Side-chain replacements in a minibinder against a DUF2528 family protein

The target is a DUF2528 family protein from Oxalobacteraceae, or possibly one domain of it. Its site combines a helical face, a neighboring strand and several loops, with exposed aromatic side chains among charged ones.

Target sequence: MSNWTRYTLTYDDTCSDVVVDVREPASAETVALCTEINGFWSGADERIKEADGDVVLAVLEMLCRRALYEDLTSLNALHDFTVRGVEGWPLLDGSEGIKLVSTERIEFDGDVSVETEPVGDVA

Starting binder, 86 residues: MNIKDLSRQELKDMIQILMYFILGAEQGEPPDPDDERFSGRRPRRPPFDPNDPKNAALRKRYEELLPYRDELLELFKEEKEKRKRQ

Structure prediction before any mutation:
């Protein structure tokens, strides 16, 4: 049985959120995947150090900054990461254990926000 | 520049210029293209280059805005919070 953990990453300078689901983040498989992702990009050791040795967190913090940057440059980080593929990243549709759920653009011009929750007990 | 008189559109545009350069500089570098361990899933995107001549005017704007970075970011966050309450 696989358990997923939802992370909400906030880029503090702009209070912009990126939401990511990770399958069993303590598992050896997820740690190995994140080690590979982190090792693709320069600065790998510094990111791990800043994350207190947690390579999963190091990757998620990097993903937060990249997704916000992608929305500034391509305008569609979610599509790029979950459908097209981004060099140095697995597909983030959940198939490899990481799912990019949502990104918040750096703006305030009338974006419609959608929150979804599982419906628990329905009377 | 009088930051107290900025429109919401002006503030957004200035923040996006600031963040393009700040976030761009925070991206890592990909490995050498000859390193086959990391062949990508799609064509390699050029790395961020803060000195790309195509961006010269935008870089000049960034440099003009940078001394006000903290104040502009605070105004941006305040306006975001105001909008959430509306």
């Amino acid at each position: 049985m696989s358990n997923w953990t939802r992370y909400t990453l906030t880029y503090d300078d702009t209070c912009s959120d990126v939401v990511v689901d990770v399958r069993e983040p303590a598992s050896a498989e997820t740690v190995a995947l994140c080690t590979e992702i982190n090792g693709f990009w320069s600065g790998a050791d510094e990111r791990i150090k800043e994350a207190d040795g947690d390579v999963v967190l190091a990757v998620l913090e990097m993903l937060c900054r990249r997704a916000l940057y992608e929305d500034l440059t391509s305008l569609n980080a979610l599509h790029d990461f979950t459908v097209r593929g981004v060099e140095g990243w697995p597909l983030l549709d959940g198939s490899e254990g990481i799912k990019l759920v949502s990104t918040e653009r750096i703006e305030f011009d009338g974006d419609v926000s959608v929150e979804t929750e599982p419906v628990g007990d329905v009377a | 520049m009088n930051i107290k008189d900025l429109s919401r559109q002006e503030l957004k545009d200035m923040i996006q210029i600031l963040m393009y350069f700040i976030l761009g500089a925070e991206q890592g570098e990909p490995p050498d293209p000859d390193d086959e361990r990391f062949s990508g899933r799609r064509p390699r995107r050029p790395p961020f280059d803060p000195n790309d001549p195509k961006n010269a005017a935008l870089r000049k704007r960034y440099e003009e805005l940078l001394p006000y970075r903290d104040e502009l970011l605070e105004l941006f966050k305040e306006e975001k919070e105001k909008r959430k309450r509306q």

The binder's first helix lies across target Y11, Y69 and I106, and its third helix covers target D13 to C15; both touch target F108. A long binder loop reaches target F40 to S42 and the region around E87. All structures and binding effects here come from computation, not measurement. Each mutant carries replacements in the binder and is compared with the template, the best design so far.

In G40K/R41I, G40 has no steady contact to give up, whereas R41 rests on target P90 and pairs with E96. This variant behaves as a severely compromised binder in the prediction. K40 takes over the salt bridge and I41 settles near target F40 and W89, but binder E26 loses its hydrogen bond to target Y11. The new contacts may not compensate for the rearrangement.

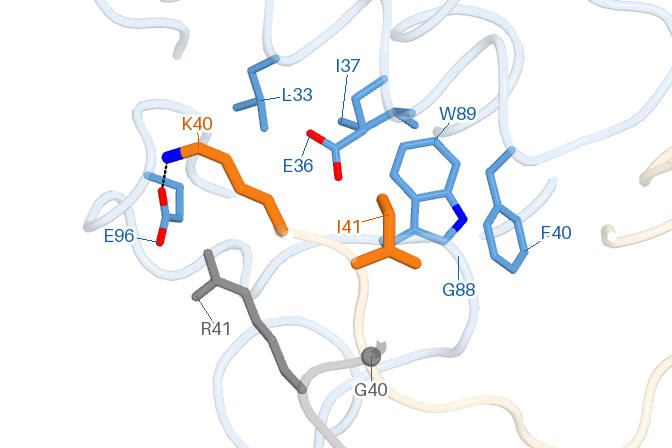
G40K/R41I near target E36, F40, W89 and E96, with the old binder laid onto the new pose; old side chains are gray, new ones orange and target residues blue. Throughout, dashed lines are the polar contacts of just the one model drawn; the text follows the consensus of the predictions, so the two can differ.

L73N/E79V changes third-helix residues lying against target D13 and F108, respectively. Introduced into the template, it produces a predicted loss in binding. Both contacts persist, although binder R83 leaves target F108. Asparagine and valine are poorer helix formers than the residues they replace, which may contribute.

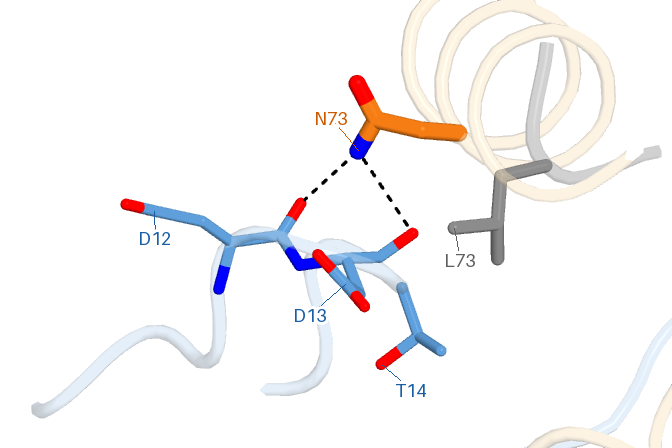
L73N beside target D12, D13 and T14.

E29Y/F48Y alters a loop residue whose backbone bonds to target S42 and another that touches target Y69. If tested, it is expected to come out level with the template. Both interactions survive, probably because backbone bonds need no particular side chain and tyrosine retains the aromatic ring.

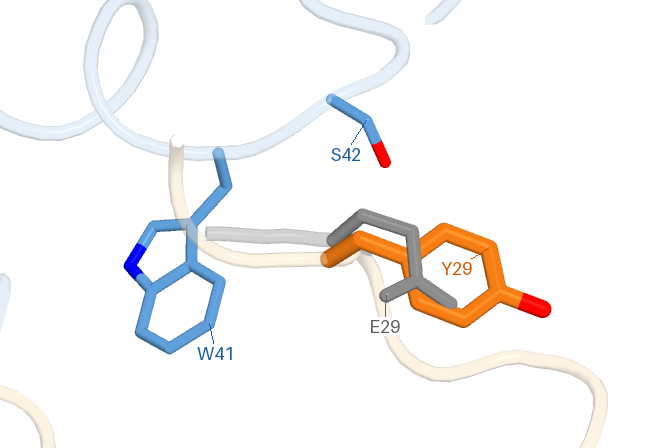
E29Y beside target W41 and S42.

E26Q/Q27E/K77P affects the hydrogen bond from E26 to target Y11, the contact of Q27 with target R66 and Y69, and that of K77 with target D13 to C15. After these replacements, the binder is predicted to bind far more loosely. No reliable complex emerges. Proline could disrupt the third helix, but its effect cannot be separated from the shifted charge.

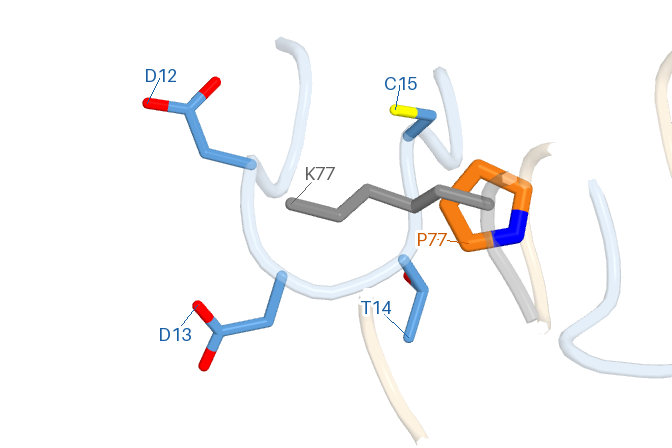
K77P with target D12 to C15.

In Y20L/Q27M/R42F, the original residues meet target Y69 and T73, meet R66 and Y69, and graze G85 and V86, respectively. Set against the template, this variant is a predicted equivalent binder. L20 and M27 stay on target Y69, and F42 nestles among target I37, F40 and W89. The added burial brings no net benefit, perhaps because binder E26 loses its bond to target Y11.

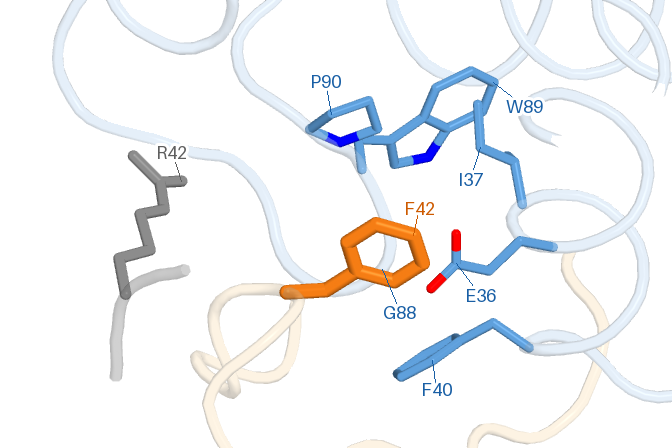
R42F near target I37, F40, W89 and P90, with the old binder laid onto the new pose.

Y20L/F38A/P47M changes Y20, on target Y69 and T73, F38, on target F40, and P47, which has no steady partner. The variant behaves as an improved binder in the model. A38 gives up its contact, but L20 stays on target Y69 and M47 joins it, also touching R66. The backbone of binder F48 now bonds to that tyrosine. Fuller enclosure of target Y69 plausibly explains the gain, though no replacement is isolated. This mutant becomes the template.

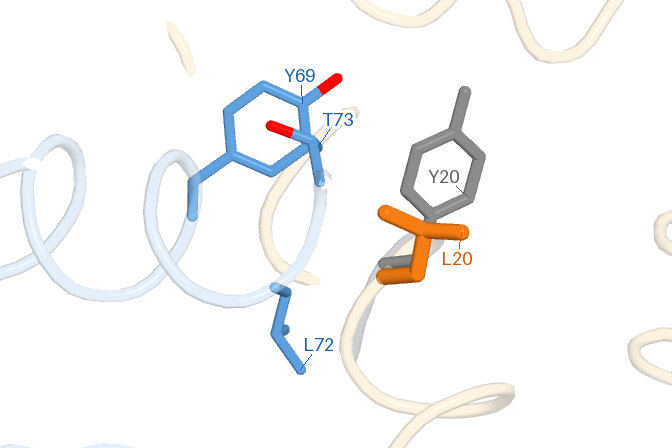
Y20L beside target Y69, L72 and T73.

R42L/R69P/K77H replaces R42, which touches target G85, and two third-helix residues: R69, paired with target D13, and K77, on target D13 to C15. Introduced into the template, it produces a large predicted loss in binding. The model finds no dependable placement. A helical proline and the removal of positive charge near target D13 are both possible causes.

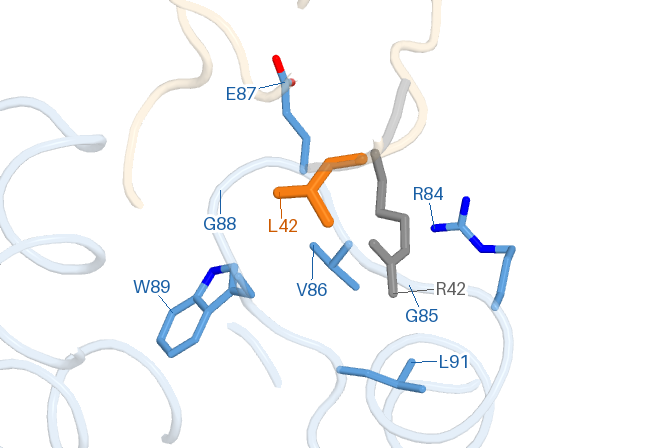
R42L near target R84 to W89, with the variant laid onto the earlier design's pose.

In Q27Y/L73F, Q27 starts on target R66 and Y69, bonded to the R65 backbone, and L73 starts on target D13. If tested, the mutant is expected to come out far behind the template. F73 adds target T14, but Y27 turns toward W41 and loses the backbone bond. Binder M19, L20 and E26 also lose interactions, suggesting that added bulk unseats the first helix.

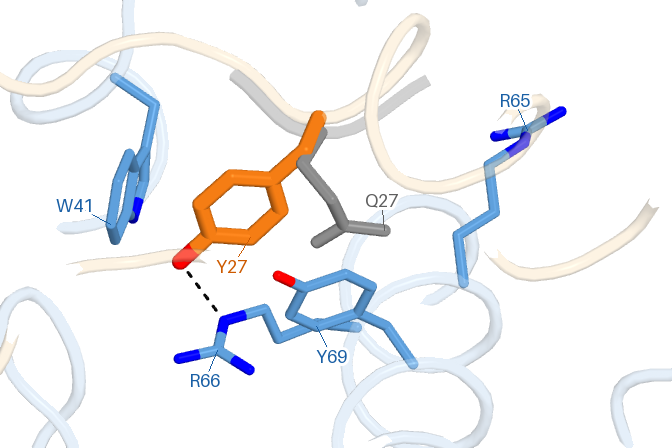
Q27Y among target W41, R65, R66 and Y69.

E36P/R42K changes a loop position without steady contact and the arginine on target G85. After these replacements, the binder is predicted to bind as before. P36 stays clear and K42 only brushes target R84 and G85, so neither original side chain appears essential.

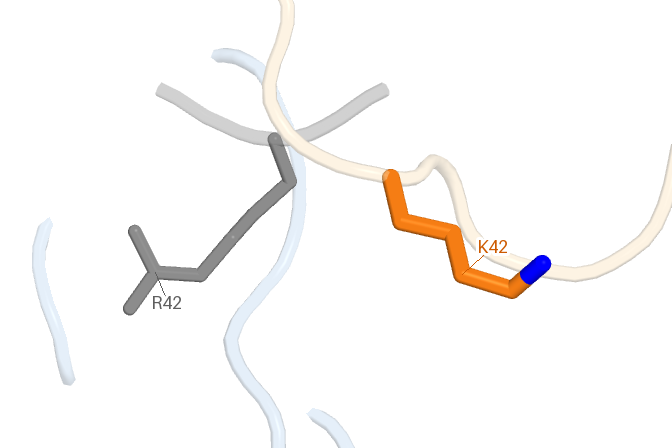
R42K, with the old binder laid onto the new pose and no target residue close enough to draw.

In G28A/F48S, G28 lies at the fringe of target W41 and S42, and F48 bonds to target Y69 through its backbone. Set against the template, the variant is an equivalent binder by prediction. A28 rests on target W41, while S48 and binder L20 draw away from target Y69. Either these contacts matter little or the changes offset each other.

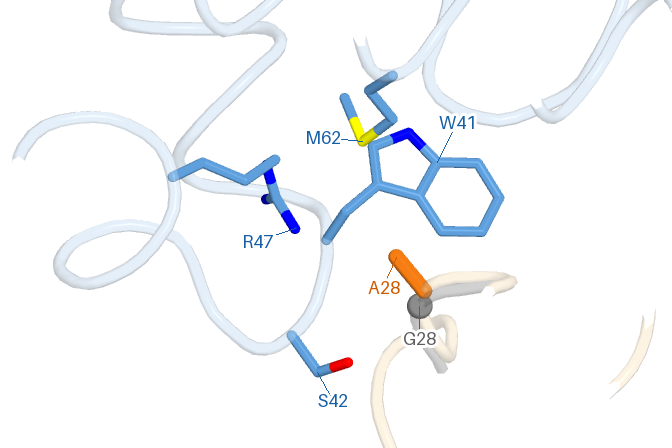
G28A near target W41, S42, R47 and M62.

K12Q/R42F replaces the first-helix lysine on target E107 and F108 and the loop arginine on target G85. This variant behaves as an improved binder in the calculation. Q12 keeps both neighbors and adds a hydrogen bond to the target F108 backbone, and F42 covers target G85 and V86. Binder R41 pairs with target E96, and binder R45 bonds to the target G85 backbone. Better anchoring of helix and loop may both contribute; R42F also appeared in a neutral mutant, so it cannot take sole credit. Both replacements enter the template.

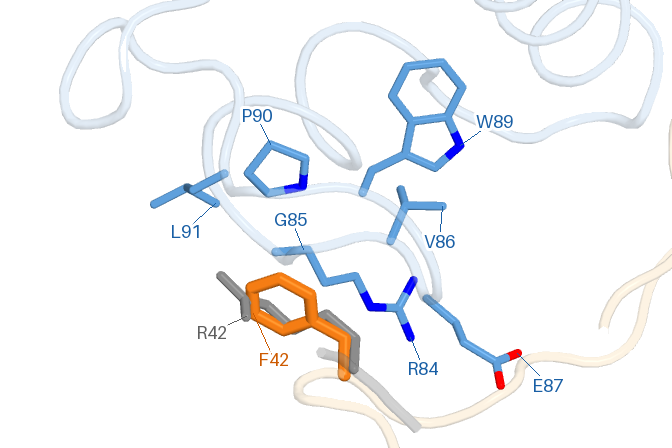
R42F beside target G85, V86, E87 and W89.

R8Q/L23M/R45L alters R8, on target F108, L23, enclosed by target Y11, R65, L68 and Y69, and R45, which lies against target R84 and bonds to G85. Introduced into the template, it produces a predicted loss in binding. Q8 and M23 keep their neighbors. L45 removes a like-charge pairing but also the hydrogen bond, which may be the greater cost.

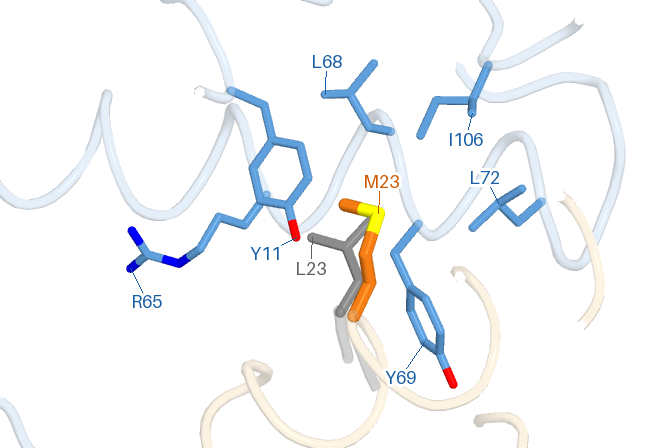
L23M among target Y11, R65, L68 and Y69.

In P30S/F42I/F76Y, the original residues cover target F40 and W41, G85 and V86, and T14 and I106 to F108, respectively. If tested, this mutant is expected to come out well behind the template. Y76 gains bonds to the target backbone, and S30 takes over backbone pairing with target S42 from binder E29. However, S30 leaves the aromatic pair and I42 disengages, so lost nonpolar contact may outweigh the polar gains.

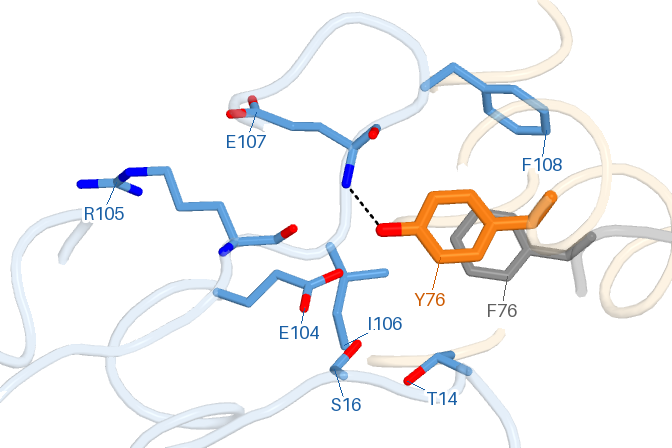
F76Y beside target T14 and R105 to F108.

Q12L/R45N/N55Y changes the residues bonded to the backbones of target F108 and G85, plus N55, which has no steady contact. After these replacements, the binder is predicted to bind more loosely. L12 cannot make its predecessor's hydrogen bond, and Y55 stays free. N45 bonds to target R84, G85 and E87, yet binder F42 and R44 lose their former contacts. The missing bond and the shifted loop are both candidate causes.

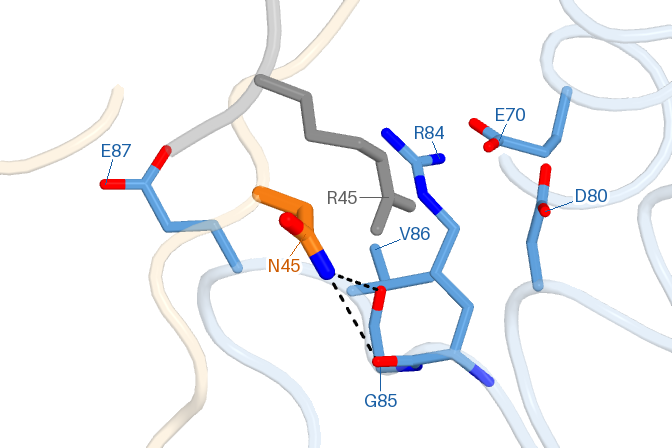
R45N near target R84 to E87.

R8L/L23Y replaces the arginine on target F108 and the leucine among target Y11, R65, L68 and Y69. Set against the template, this variant is predicted to be a much weaker binder. L8 remains in contact, while Y23 leaves target R65 for L72 and I106, and binder K77 comes off target D13 and T14. The ring may be too large for its pocket.

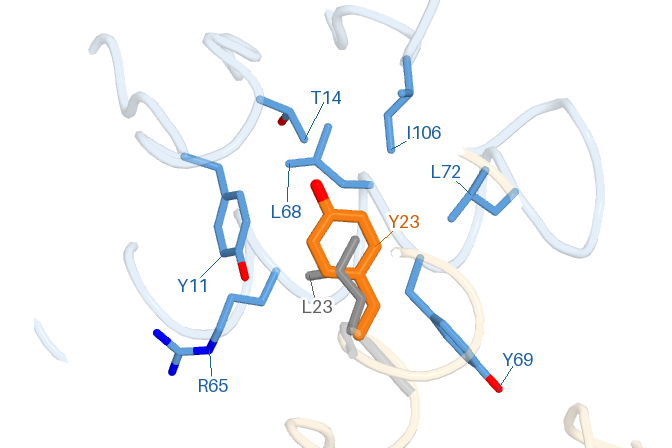
L23Y among target Y11, L68, Y69, L72 and I106.

In P43G/F48A, P43 only skims target E87, and F48 now touches target T73. The variant behaves as a binder equivalent to the template in the model. G43 pairs with the backbone of target V86 and W89, A48 still reaches T73, and binder F42 moves to target E36 and I37. The loop apparently has more than one workable arrangement.

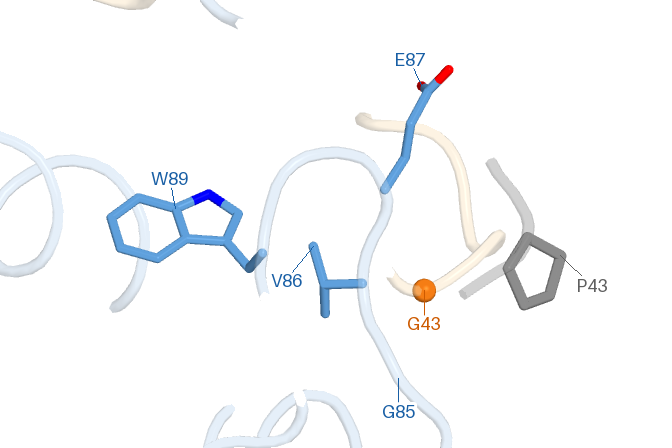
P43G near target G85, V86, E87 and W89, with the old binder laid onto the new pose.

R8N/F42I/L73D changes residues on target F108, on G85 and V86, and on D13, respectively. Introduced into the template, it produces a predicted loss in binding. N8 and I42 keep their partners, but D73 places a negative charge beside target D13, a likely source of repulsion. Binder R45 also loses its bond to target G85.

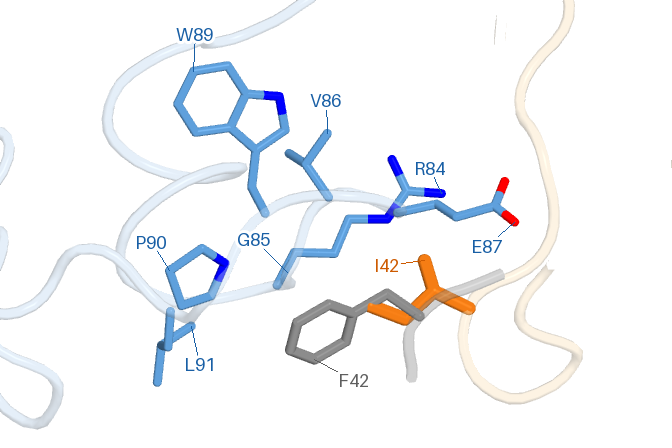
F42I beside target G85, V86 and E87.

I15V/R45N shortens a first-helix residue that just reaches target I106 and the arginine held against target R84 and G85. If tested, it is expected to come out behind the template. V15 remains marginal, N45 makes only glancing contact, and binder F42 leaves target G85 and V86. As with the other replacements of R45, losing the long side chain may weaken the loop's hold.

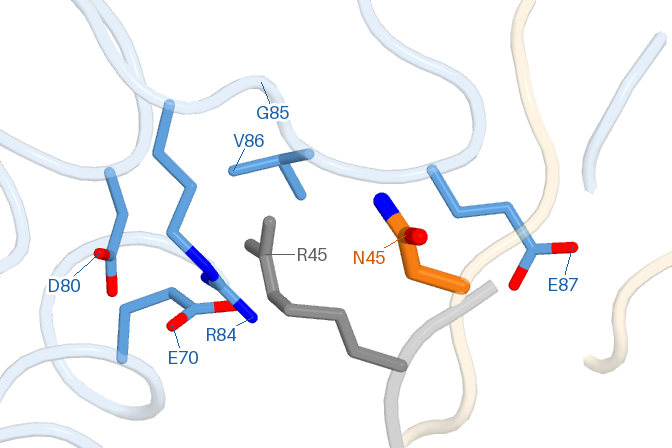
R45N near target R84, G85, V86 and E87.

In E29R/P30K/R44K, E29 starts with backbone bonds to target S42, P30 on target F40 and W41, and R44 paired with target E87. After these replacements, the binder is predicted to bind far more loosely. R29 keeps the bonds, but K30 abandons target F40 and takes over the E87 salt bridge from position 44. As with P30S, losing the proline's fit against the aromatic pair is a plausible cause.

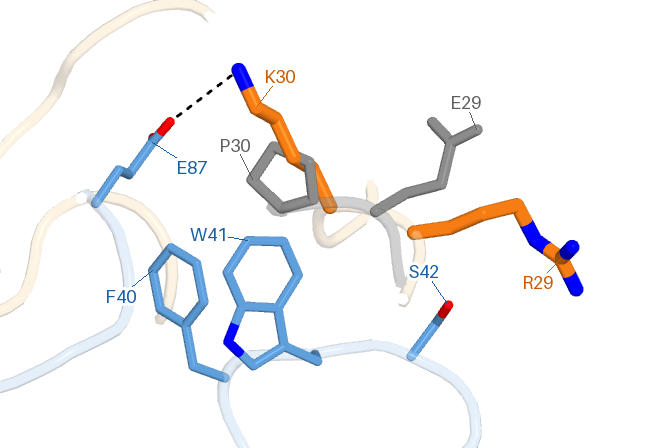
E29R and P30K near target F40, W41, S42 and E87.

The best design overall is the template carrying K12Q/Y20L/F38A/R42F/P47M. It is predicted to bind better than the starting binder, with a confidently modelled interface.

Final binder: MNIKDLSRQELQDMIQILMLFILGAEQGEPPDPDDERASGRFPRRPMFDPNDPKNAALRKRYEELLPYRDELLELFKEEKEKRKRQ

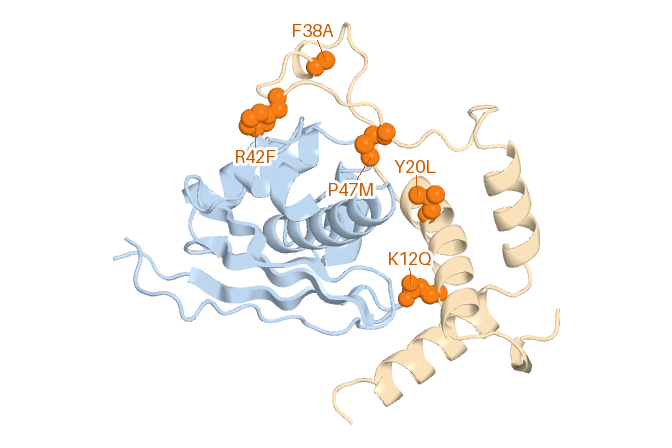
The final complex, with the target pale blue, the binder pale orange and side chains that differ from the start as orange spheres.

Because every mutant combines replacements, the preferences at individual positions are inferences. Around target Y11 and Y69, the predictions favor flexible nonpolar binder side chains such as M19, L20, L23 and M47, bordered by hydrogen bonds from E26 and Q27. Near target F108, they favor keeping binder R8 and F76, with glutamine at position 12 to bond to the backbone. Along target D13 to C15, the favored design has nonpolar L73 between positively charged R69 and K77, and K80 paired with target E104.

In the binder loop, the predictions favor P30 against target F40 and W41, an aromatic ring at position 42, and arginines at 41, 44 and 45 to meet target E96, E87 and the G85 backbone. Binder positions 29, 36, 43 and 48 appear tolerant. The changes to avoid, as modelled, are tyrosine at 23 or 27, negative charge beside target D13, proline within the third helix, and new polar contacts gained at the expense of established packing.